Sequence changes in an antibody Fv designed against a SWIM-type domain protein

A phenylalanine on a helix of the target, a SWIM-type domain-containing protein from Orbiculariae, meets both the heavy chain (HC) and light chain (LC) of the starting antibody. All structures and binding effects here are model predictions, and experiments might show otherwise.

Target: MNFIIEETIAQLVENIRSEYQENENLSEGTLSMLSYLFDFTATQALDLVDHRCVSHIVSPSGRELYKVQRNTSEFHICLKNSNYCTCPSFIFHVLKKEQFMCKHKLAVILSSAMGLCKEVQYSDETVTLMLVGE

Starting design: VH: EVQLQQSGTVLARPGASVKMSCKASGYTFTDHLMHWVKQRPGQGLEWIGTINPRRIFISYNQKFKGKAKLTAVTSASTAYMEVSSLTNEDSAVYYCTRWEYDDDDYLYYWGQGTSVTVSS VL: DVLMTQTPLSLPVSLGDQASISCRSSQSFDKTSGYYELEWYLQKPGQSPKLLIYKASNRASGVPDRFSGSGSGTDFTLKISRVEAEDLGVYYCFQREVGYTFGGGTKLEIK

Co-folded model of the target and the binder:
Amino acid sequence: MNFIIEETIAQLVENIRSEYQENENLSEGTLSMLSYLFDFTATQALDLVDHRCVSHIVSPSGRELYKVQRNTSEFHICLKNSNYCTCPSFIFHVLKKEQFMCKHKLAVILSSAMGLCKEVQYSDETVTLMLVGE
Amino acid sequence: EVQLQQSGTVLARPGASVKMSCKASGYTFTDHLMHWVKQRPGQGLEWIGTINPRRIFISYNQKFKGKAKLTAVTSASTAYMEVSSLTNEDSAVYYCTRWEYDDDDYLYYWGQGTSVTVSS
Amino acid sequence: DVLMTQTPLSLPVSLGDQASISCRSSQSFDKTSGYYELEWYLQKPGQSPKLLIYKASNRASGVPDRFSGSGSGTDFTLKISRVEAEDLGVYYCFQREVGYTFGGGTKLEIK
């Protein structure tokens, strides 16, 4: 993924934040750009956003991560400052540069921009365990 | 009770278009994705595309871009699919389906199908 | 896209036999998430497909325990321990992890 695409995504995210804060909706132009850049991944990510599947987890020391959970039995962990996700798509498509990010990471980005994350605080120990897969 | 009621059988000529409907009931239409699936006689299933009716956000199987057009009218709780420039290869049963699940509730819903026959 | 290849295309059986249907994906579904987004459907003539198995191994509501799903990575199997007349039809595997892809189908039919 080249630097130009990363800058385009960053600009798109700021537009989403502004539009949603003002209107609680996304413009046709924003939806068109999401479709252009992410296609099916955006369809899946918006579904996760709309169902409030994203939790922003913060510890007292300021450590943070995101949990994306579709049902009570399974979840995925995403990091704030990378495209890392515990999901299969990260390993098989994102690392191979076949797509820029998985649906879970895109849902994190969109939910954060739209202010739709569940805000949760856990202890530093618990966050550390989540980061190592515990 | 969730139901997906599809429009009736269509007999069409080559080069025409057909627009079929899928009326949803028993749930909030804008809360769930709607998917469309094609099945040619005696053959398997193909995903055509998916619409998010809340945002009118659509993704297509690349094979069907330009062939199929998905729309929705939220006030009527109805999804539509138009298939254009019909050929014999478009003769099929077309399903709408809601195959989203929540924890412990894997109740998928399929319409009864719309049969389209293209004859010369 | 992820391609799903089913074998066999046709599986003739006698009632009471065991049956085994294979589905292979072009890309691995690693179980890092603890599950696989792999499903099995049965379609009887004139009917819509009906879900049998979800997440590779879980039976959908109302599905008899003679149906079982297994597999990992690229290789998945649907087994029927004792085939009954109501089990006849076409079986499809379906992946929903990366896009949506059905297998080509396996027709279970009487010898």

Numbering is sequential along each chain, and residues without an HC or LC label belong to the target. The phenylalanine, F40, lies against HC W47 and LC Y100. The starting design is the first lead.

Trial 1 combines HC E100R with HC Y106G. The glutamate sits near the like-charged D47, while the tyrosine has no stable contact. The pair is predicted to be strongly deleterious. Neither new residue engages the target, and the contacts do not explain the loss, though glycine may loosen CDR-H3.

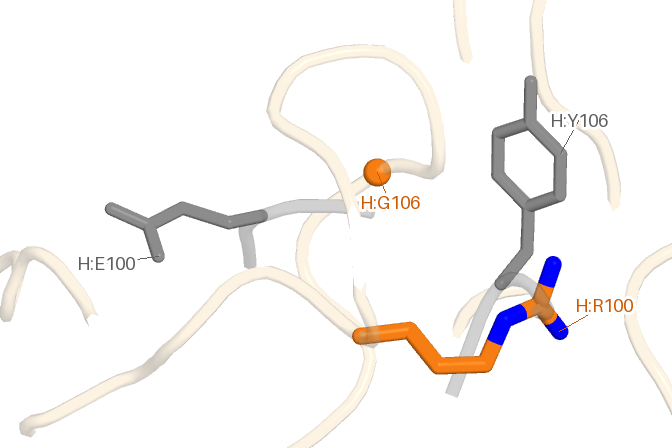
HC E100R and HC Y106G appear with old side chains gray and new ones orange, and no target residue, otherwise blue, is near enough to draw. Dashes in these pictures mark polar contacts in a single prediction; only those that persist from model to model count as bonds in the text.

Trial 2 makes HC R55K and LC S28V. The arginine rests on L46 and forms a salt bridge with D50, and the serine grazes F92. These changes are predicted to be very harmful. No reliable binding geometry emerges, suggesting that keeping the positive charge is not enough in this combination.

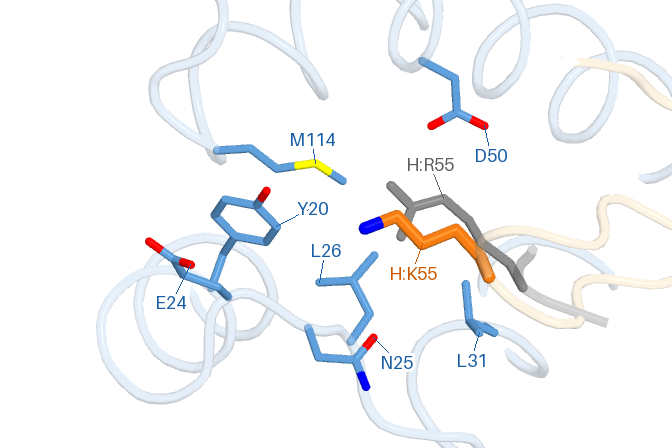
HC R55K is shown with L26, L31 and D50.

In trial 3, HC L33N replaces a leucine lying on T43 and D47, and HC Y101F a tyrosine that skims R70 and N71. The predicted effect is deleterious. Although the phenylalanine gains packing and a backbone hydrogen bond with R70, the asparagine hardly reaches T43 or D47. Lost helix packing may outweigh the gain.

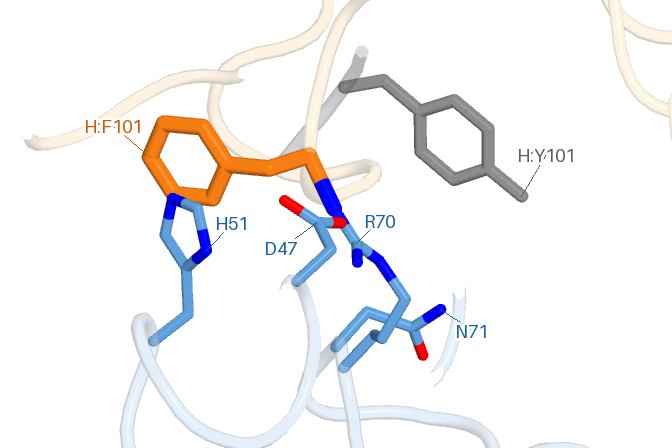
HC Y101F appears with D47, H51, R70 and N71.

Trial 4 introduces HC T50K and LC R96N, where the old residues lightly touch T43 and Q44, respectively. Together they are predicted to be strongly deleterious. The antibody cannot be placed with confidence, perhaps because lysine crowds the helix or the arginine supports the loops.

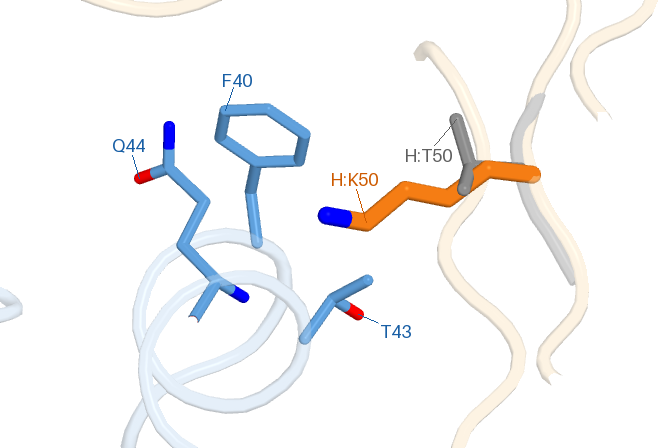
HC T50K is overlaid on the earlier pose with F40, T43 and Q44.

Trial 5 pairs HC D31E with LC S28T. The aspartate makes a backbone hydrogen bond to H51, and the serine brushes F92. The result is predicted to be neutral. Both contacts persist, as is plausible for such conservative replacements.

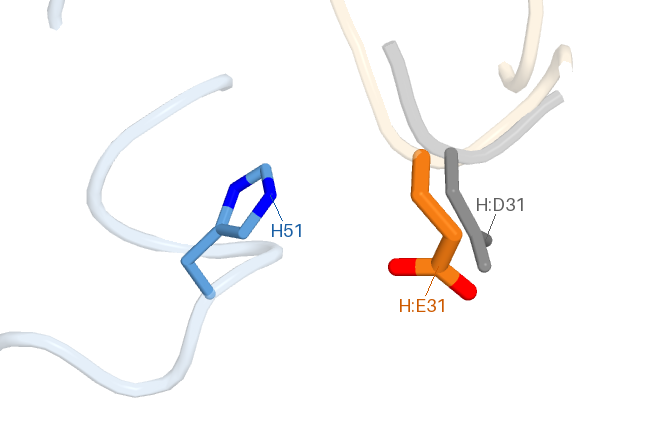
HC D31E is shown beside H51.

Trial 6 makes HC R55Y, at the arginine contacting L46 and D50, and HC D103S, at an aspartate just reaching N71. The pair is predicted to be beneficial and becomes the current lead. Tyrosine lies against L26, L31, L46 and D50 and hydrogen-bonds to D50, while serine stays peripheral. A ring with a hydroxyl probably suits leucines bordering an acid, although neither change is tested alone.

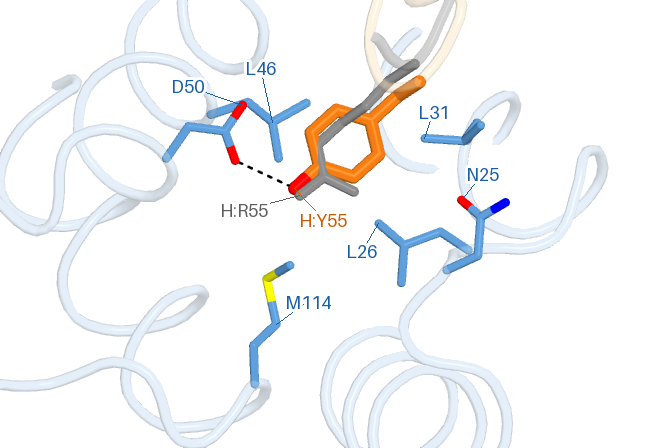
HC R55Y appears among L26, L31, L46 and D50.

Trial 7 introduces HC Y101W and LC D30W. In the current lead, the tyrosine rests on R70 and N71, and the aspartate grazes F92. The changes are predicted to be harmless but are not kept. HC W101 meets L48, H51, C53 and R70, and LC W30 meets I91 and L95, so broader contact apparently need not help.

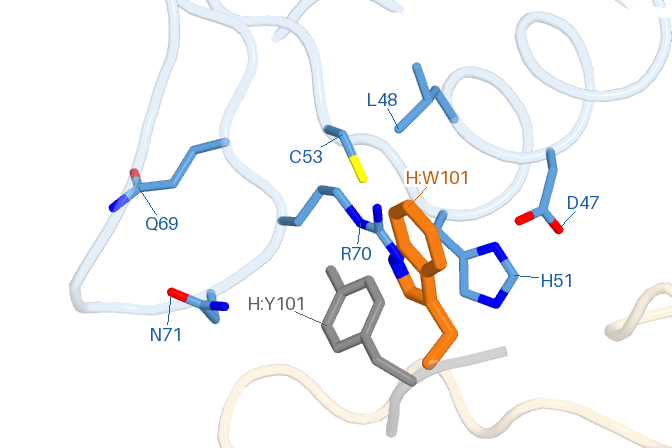
HC Y101W is drawn with L48, H51, C53 and R70.

Trial 8 combines HC Y55H and HC F57W. The tyrosine spans the leucines and D50, while the phenylalanine nestles among L31, L34, S35, A42, T43 and L46. A strongly deleterious effect is predicted. No dependable complex results, possibly because tryptophan is too bulky or histidine covers the leucines poorly.

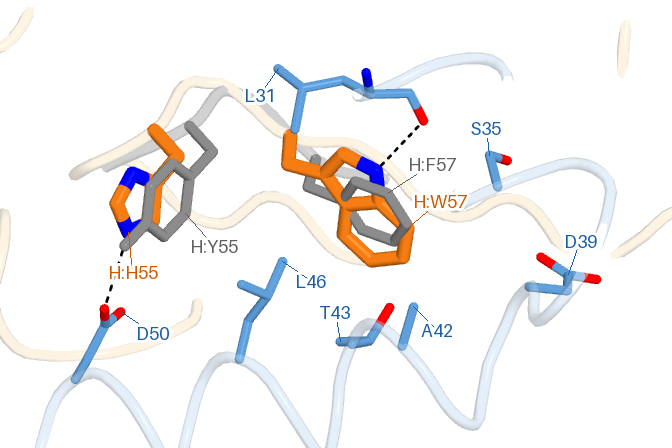
HC F57W and HC Y55H appear with L31, T43, L46 and D50.

In trial 9, HC F57T replaces the same phenylalanine, and LC K55H a lysine salt-bridged to E74. This pair is predicted to be very harmful. The binding geometry becomes uncertain. Threonine probably underfills the hydrophobic patch, and mostly uncharged histidine may be a poor partner for E74.

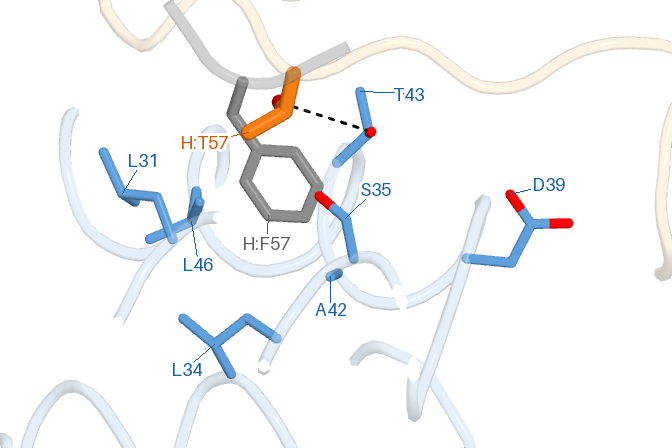
HC F57T is shown with L31, L34, A42 and L46.

Trial 10 makes HC E100R, at the glutamate near D47, and HC D104Q, at an aspartate hydrogen-bonded to the backbone and side chain of T72. The predicted effect is neutral. Neither replacement holds a contact. Relief of repulsion may offset the lost bonds, or both may matter little.

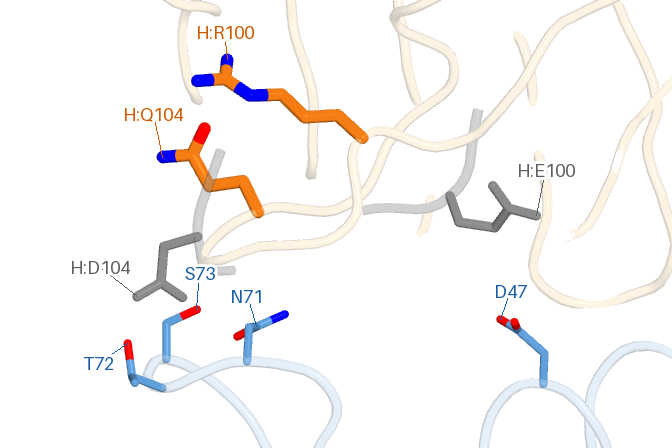
HC D104Q and HC E100R appear with D47, N71, T72 and S73.

Trial 11 couples HC L33I, at the leucine on T43 and D47, with HC D104Q, at the aspartate bonded to T72. The combination is predicted to be harmful. Isoleucine keeps only D47, glutamine leaves T72, and HC S59 switches its hydrogen bond from T43 to D39. Since the glutamine is tolerated in trial 10, weaker contact with T43 is the likelier cause.

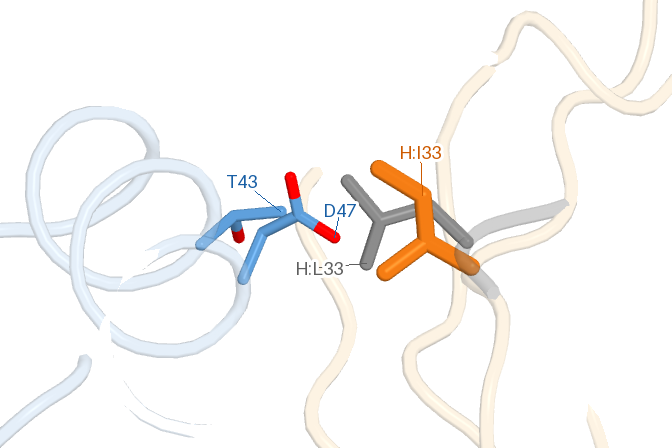
HC L33I is drawn with T43 and D47.

Trial 12 introduces LC T32S and LC V98F. The threonine skims T86, and the valine rests on H93. Predicted to be helpful, both changes enter the current lead. Serine keeps the faint T86 contact, while phenylalanine covers P88 and S89 as well as H93. The ring's longer reach along this helix is the likely, though not isolated, cause.

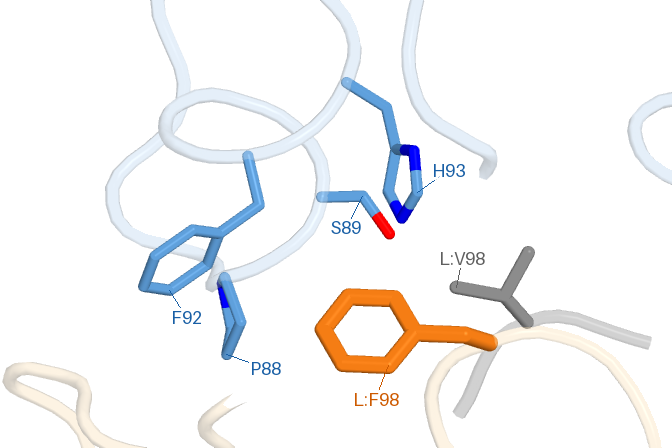
LC V98F appears with P88, S89, F92 and H93.

Trial 13 makes HC L33Y and HC D104Y, replacing the leucine on T43 and D47 and the aspartate bonded to T72. The outcome is predicted to be strongly deleterious. HC Y33 hydrogen-bonds to the T43 backbone, but the T72 bonds vanish and the antibody shifts, taking HC W47 and HC S59 off F40. The larger ring may wedge the surfaces apart.

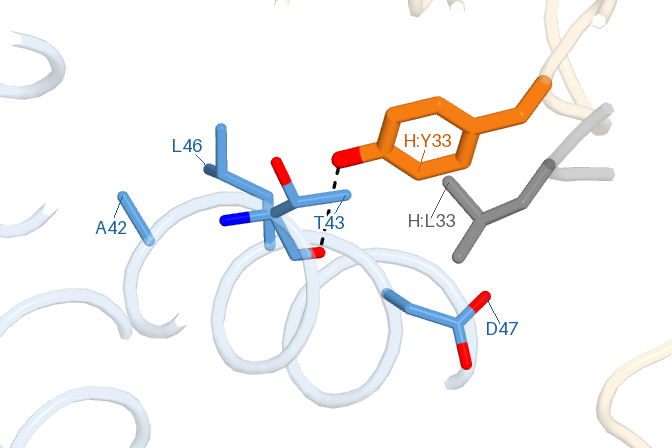
HC L33Y is shown with A42, T43, L46 and D47.

Trial 14 pairs HC Y106G with LC D30P. The tyrosine now hydrogen-bonds to N71, and the aspartate brushes P88 and F92. A harmful effect is predicted. Proline settles against P88 and F92, but glycine loses N71. As trial 1 shares this glycine, the tyrosine may help hold CDR-H3 in shape.

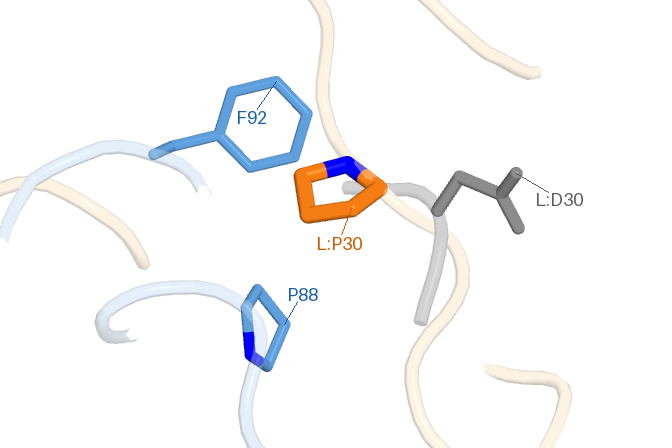
LC D30P appears beside P88 and F92.

In trial 15, LC S33D replaces a serine grazing E74 and H76, and LC G99P a glycine just reaching F40. The pair is predicted to be neutral. Aspartate gains a salt bridge with K103 and a hydrogen bond to H104, and proline meets F40. However, the antibody shifts and loses some packing on T43, L31 and E74, which may cancel the gains.

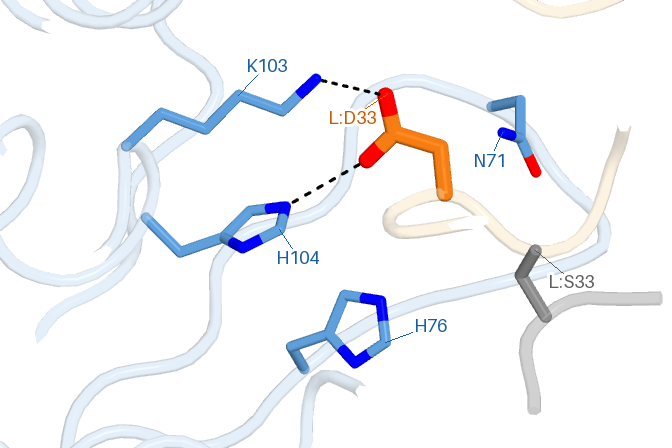
LC S33D is drawn in the new pose with N71, H76, K103 and H104.

Trial 16 combines HC Y101W, at a tyrosine now hydrogen-bonded to R70 and N71, with LC K31R, at a lysine on P88. These changes are predicted to be harmless, and the current lead stands. Tryptophan keeps R70 and arginine keeps P88, suggesting that the lost N71 bond is dispensable.

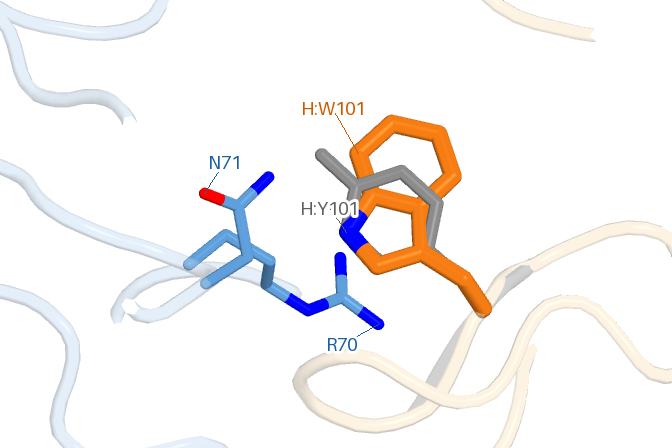
HC Y101W appears with R70 and N71.

Trial 17 makes LC K31S, at the lysine on P88, and LC Y35H, at a tyrosine against S73 and E74. The predicted result is neutral. Serine touches C87 and P88, histidine retains E74, and LC S32 gains a backbone hydrogen bond with T86. This edge of the interface seems to accommodate several side chains.

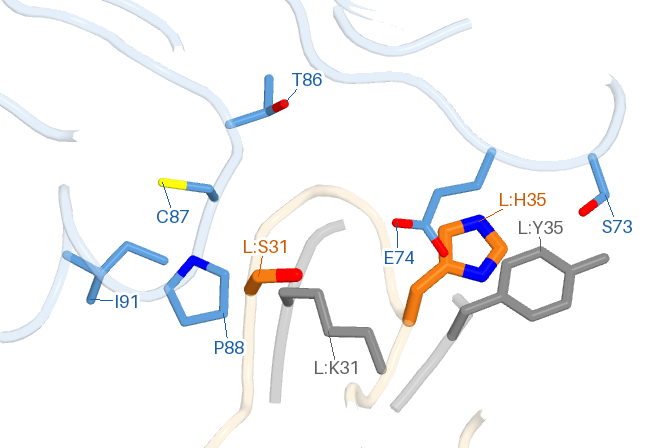
LC K31S and LC Y35H are shown with S73, E74, T86, C87 and P88.

The best design overall comes from trial 12 and carries HC R55Y, HC D103S, LC T32S and LC V98F.

Final design: VH: EVQLQQSGTVLARPGASVKMSCKASGYTFTDHLMHWVKQRPGQGLEWIGTINPRYIFISYNQKFKGKAKLTAVTSASTAYMEVSSLTNEDSAVYYCTRWEYDSDDYLYYWGQGTSVTVSS VL: DVLMTQTPLSLPVSLGDQASISCRSSQSFDKSSGYYELEWYLQKPGQSPKLLIYKASNRASGVPDRFSGSGSGTDFTLKISRVEAEDLGVYYCFQREFGYTFGGGTKLEIK

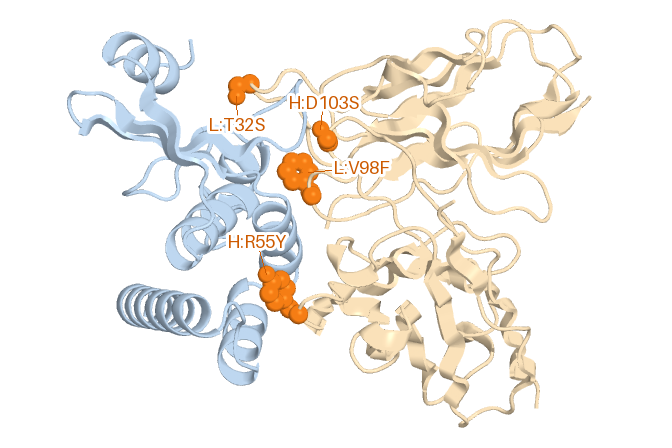
The final complex shows the target in pale blue, the binder in pale orange and the changed side chains as orange spheres.

The predictions favor close hydrophobic packing on the target's helices: phenylalanine at HC 57 among L31, L34 and L46, tyrosine at HC 55 spanning the leucines and D50, leucine at HC 33 on T43 and D47, and phenylalanine at LC 98 across P88, S89 and H93. They also favor retaining HC Y106, the aromatic contacts around F40 and possibly the salt bridge from LC K55 to E74. Because all changes come in pairs, these assignments are inferences.

The changes to avoid, on the same evidence, are resizing HC 33 or HC 57, lysine at HC 50, lysine or histidine at HC 55, and glycine at HC 106. CDR-L1 and aromatic replacements at HC 101 appear more forgiving, but added contacts there bring no predicted gain in binding.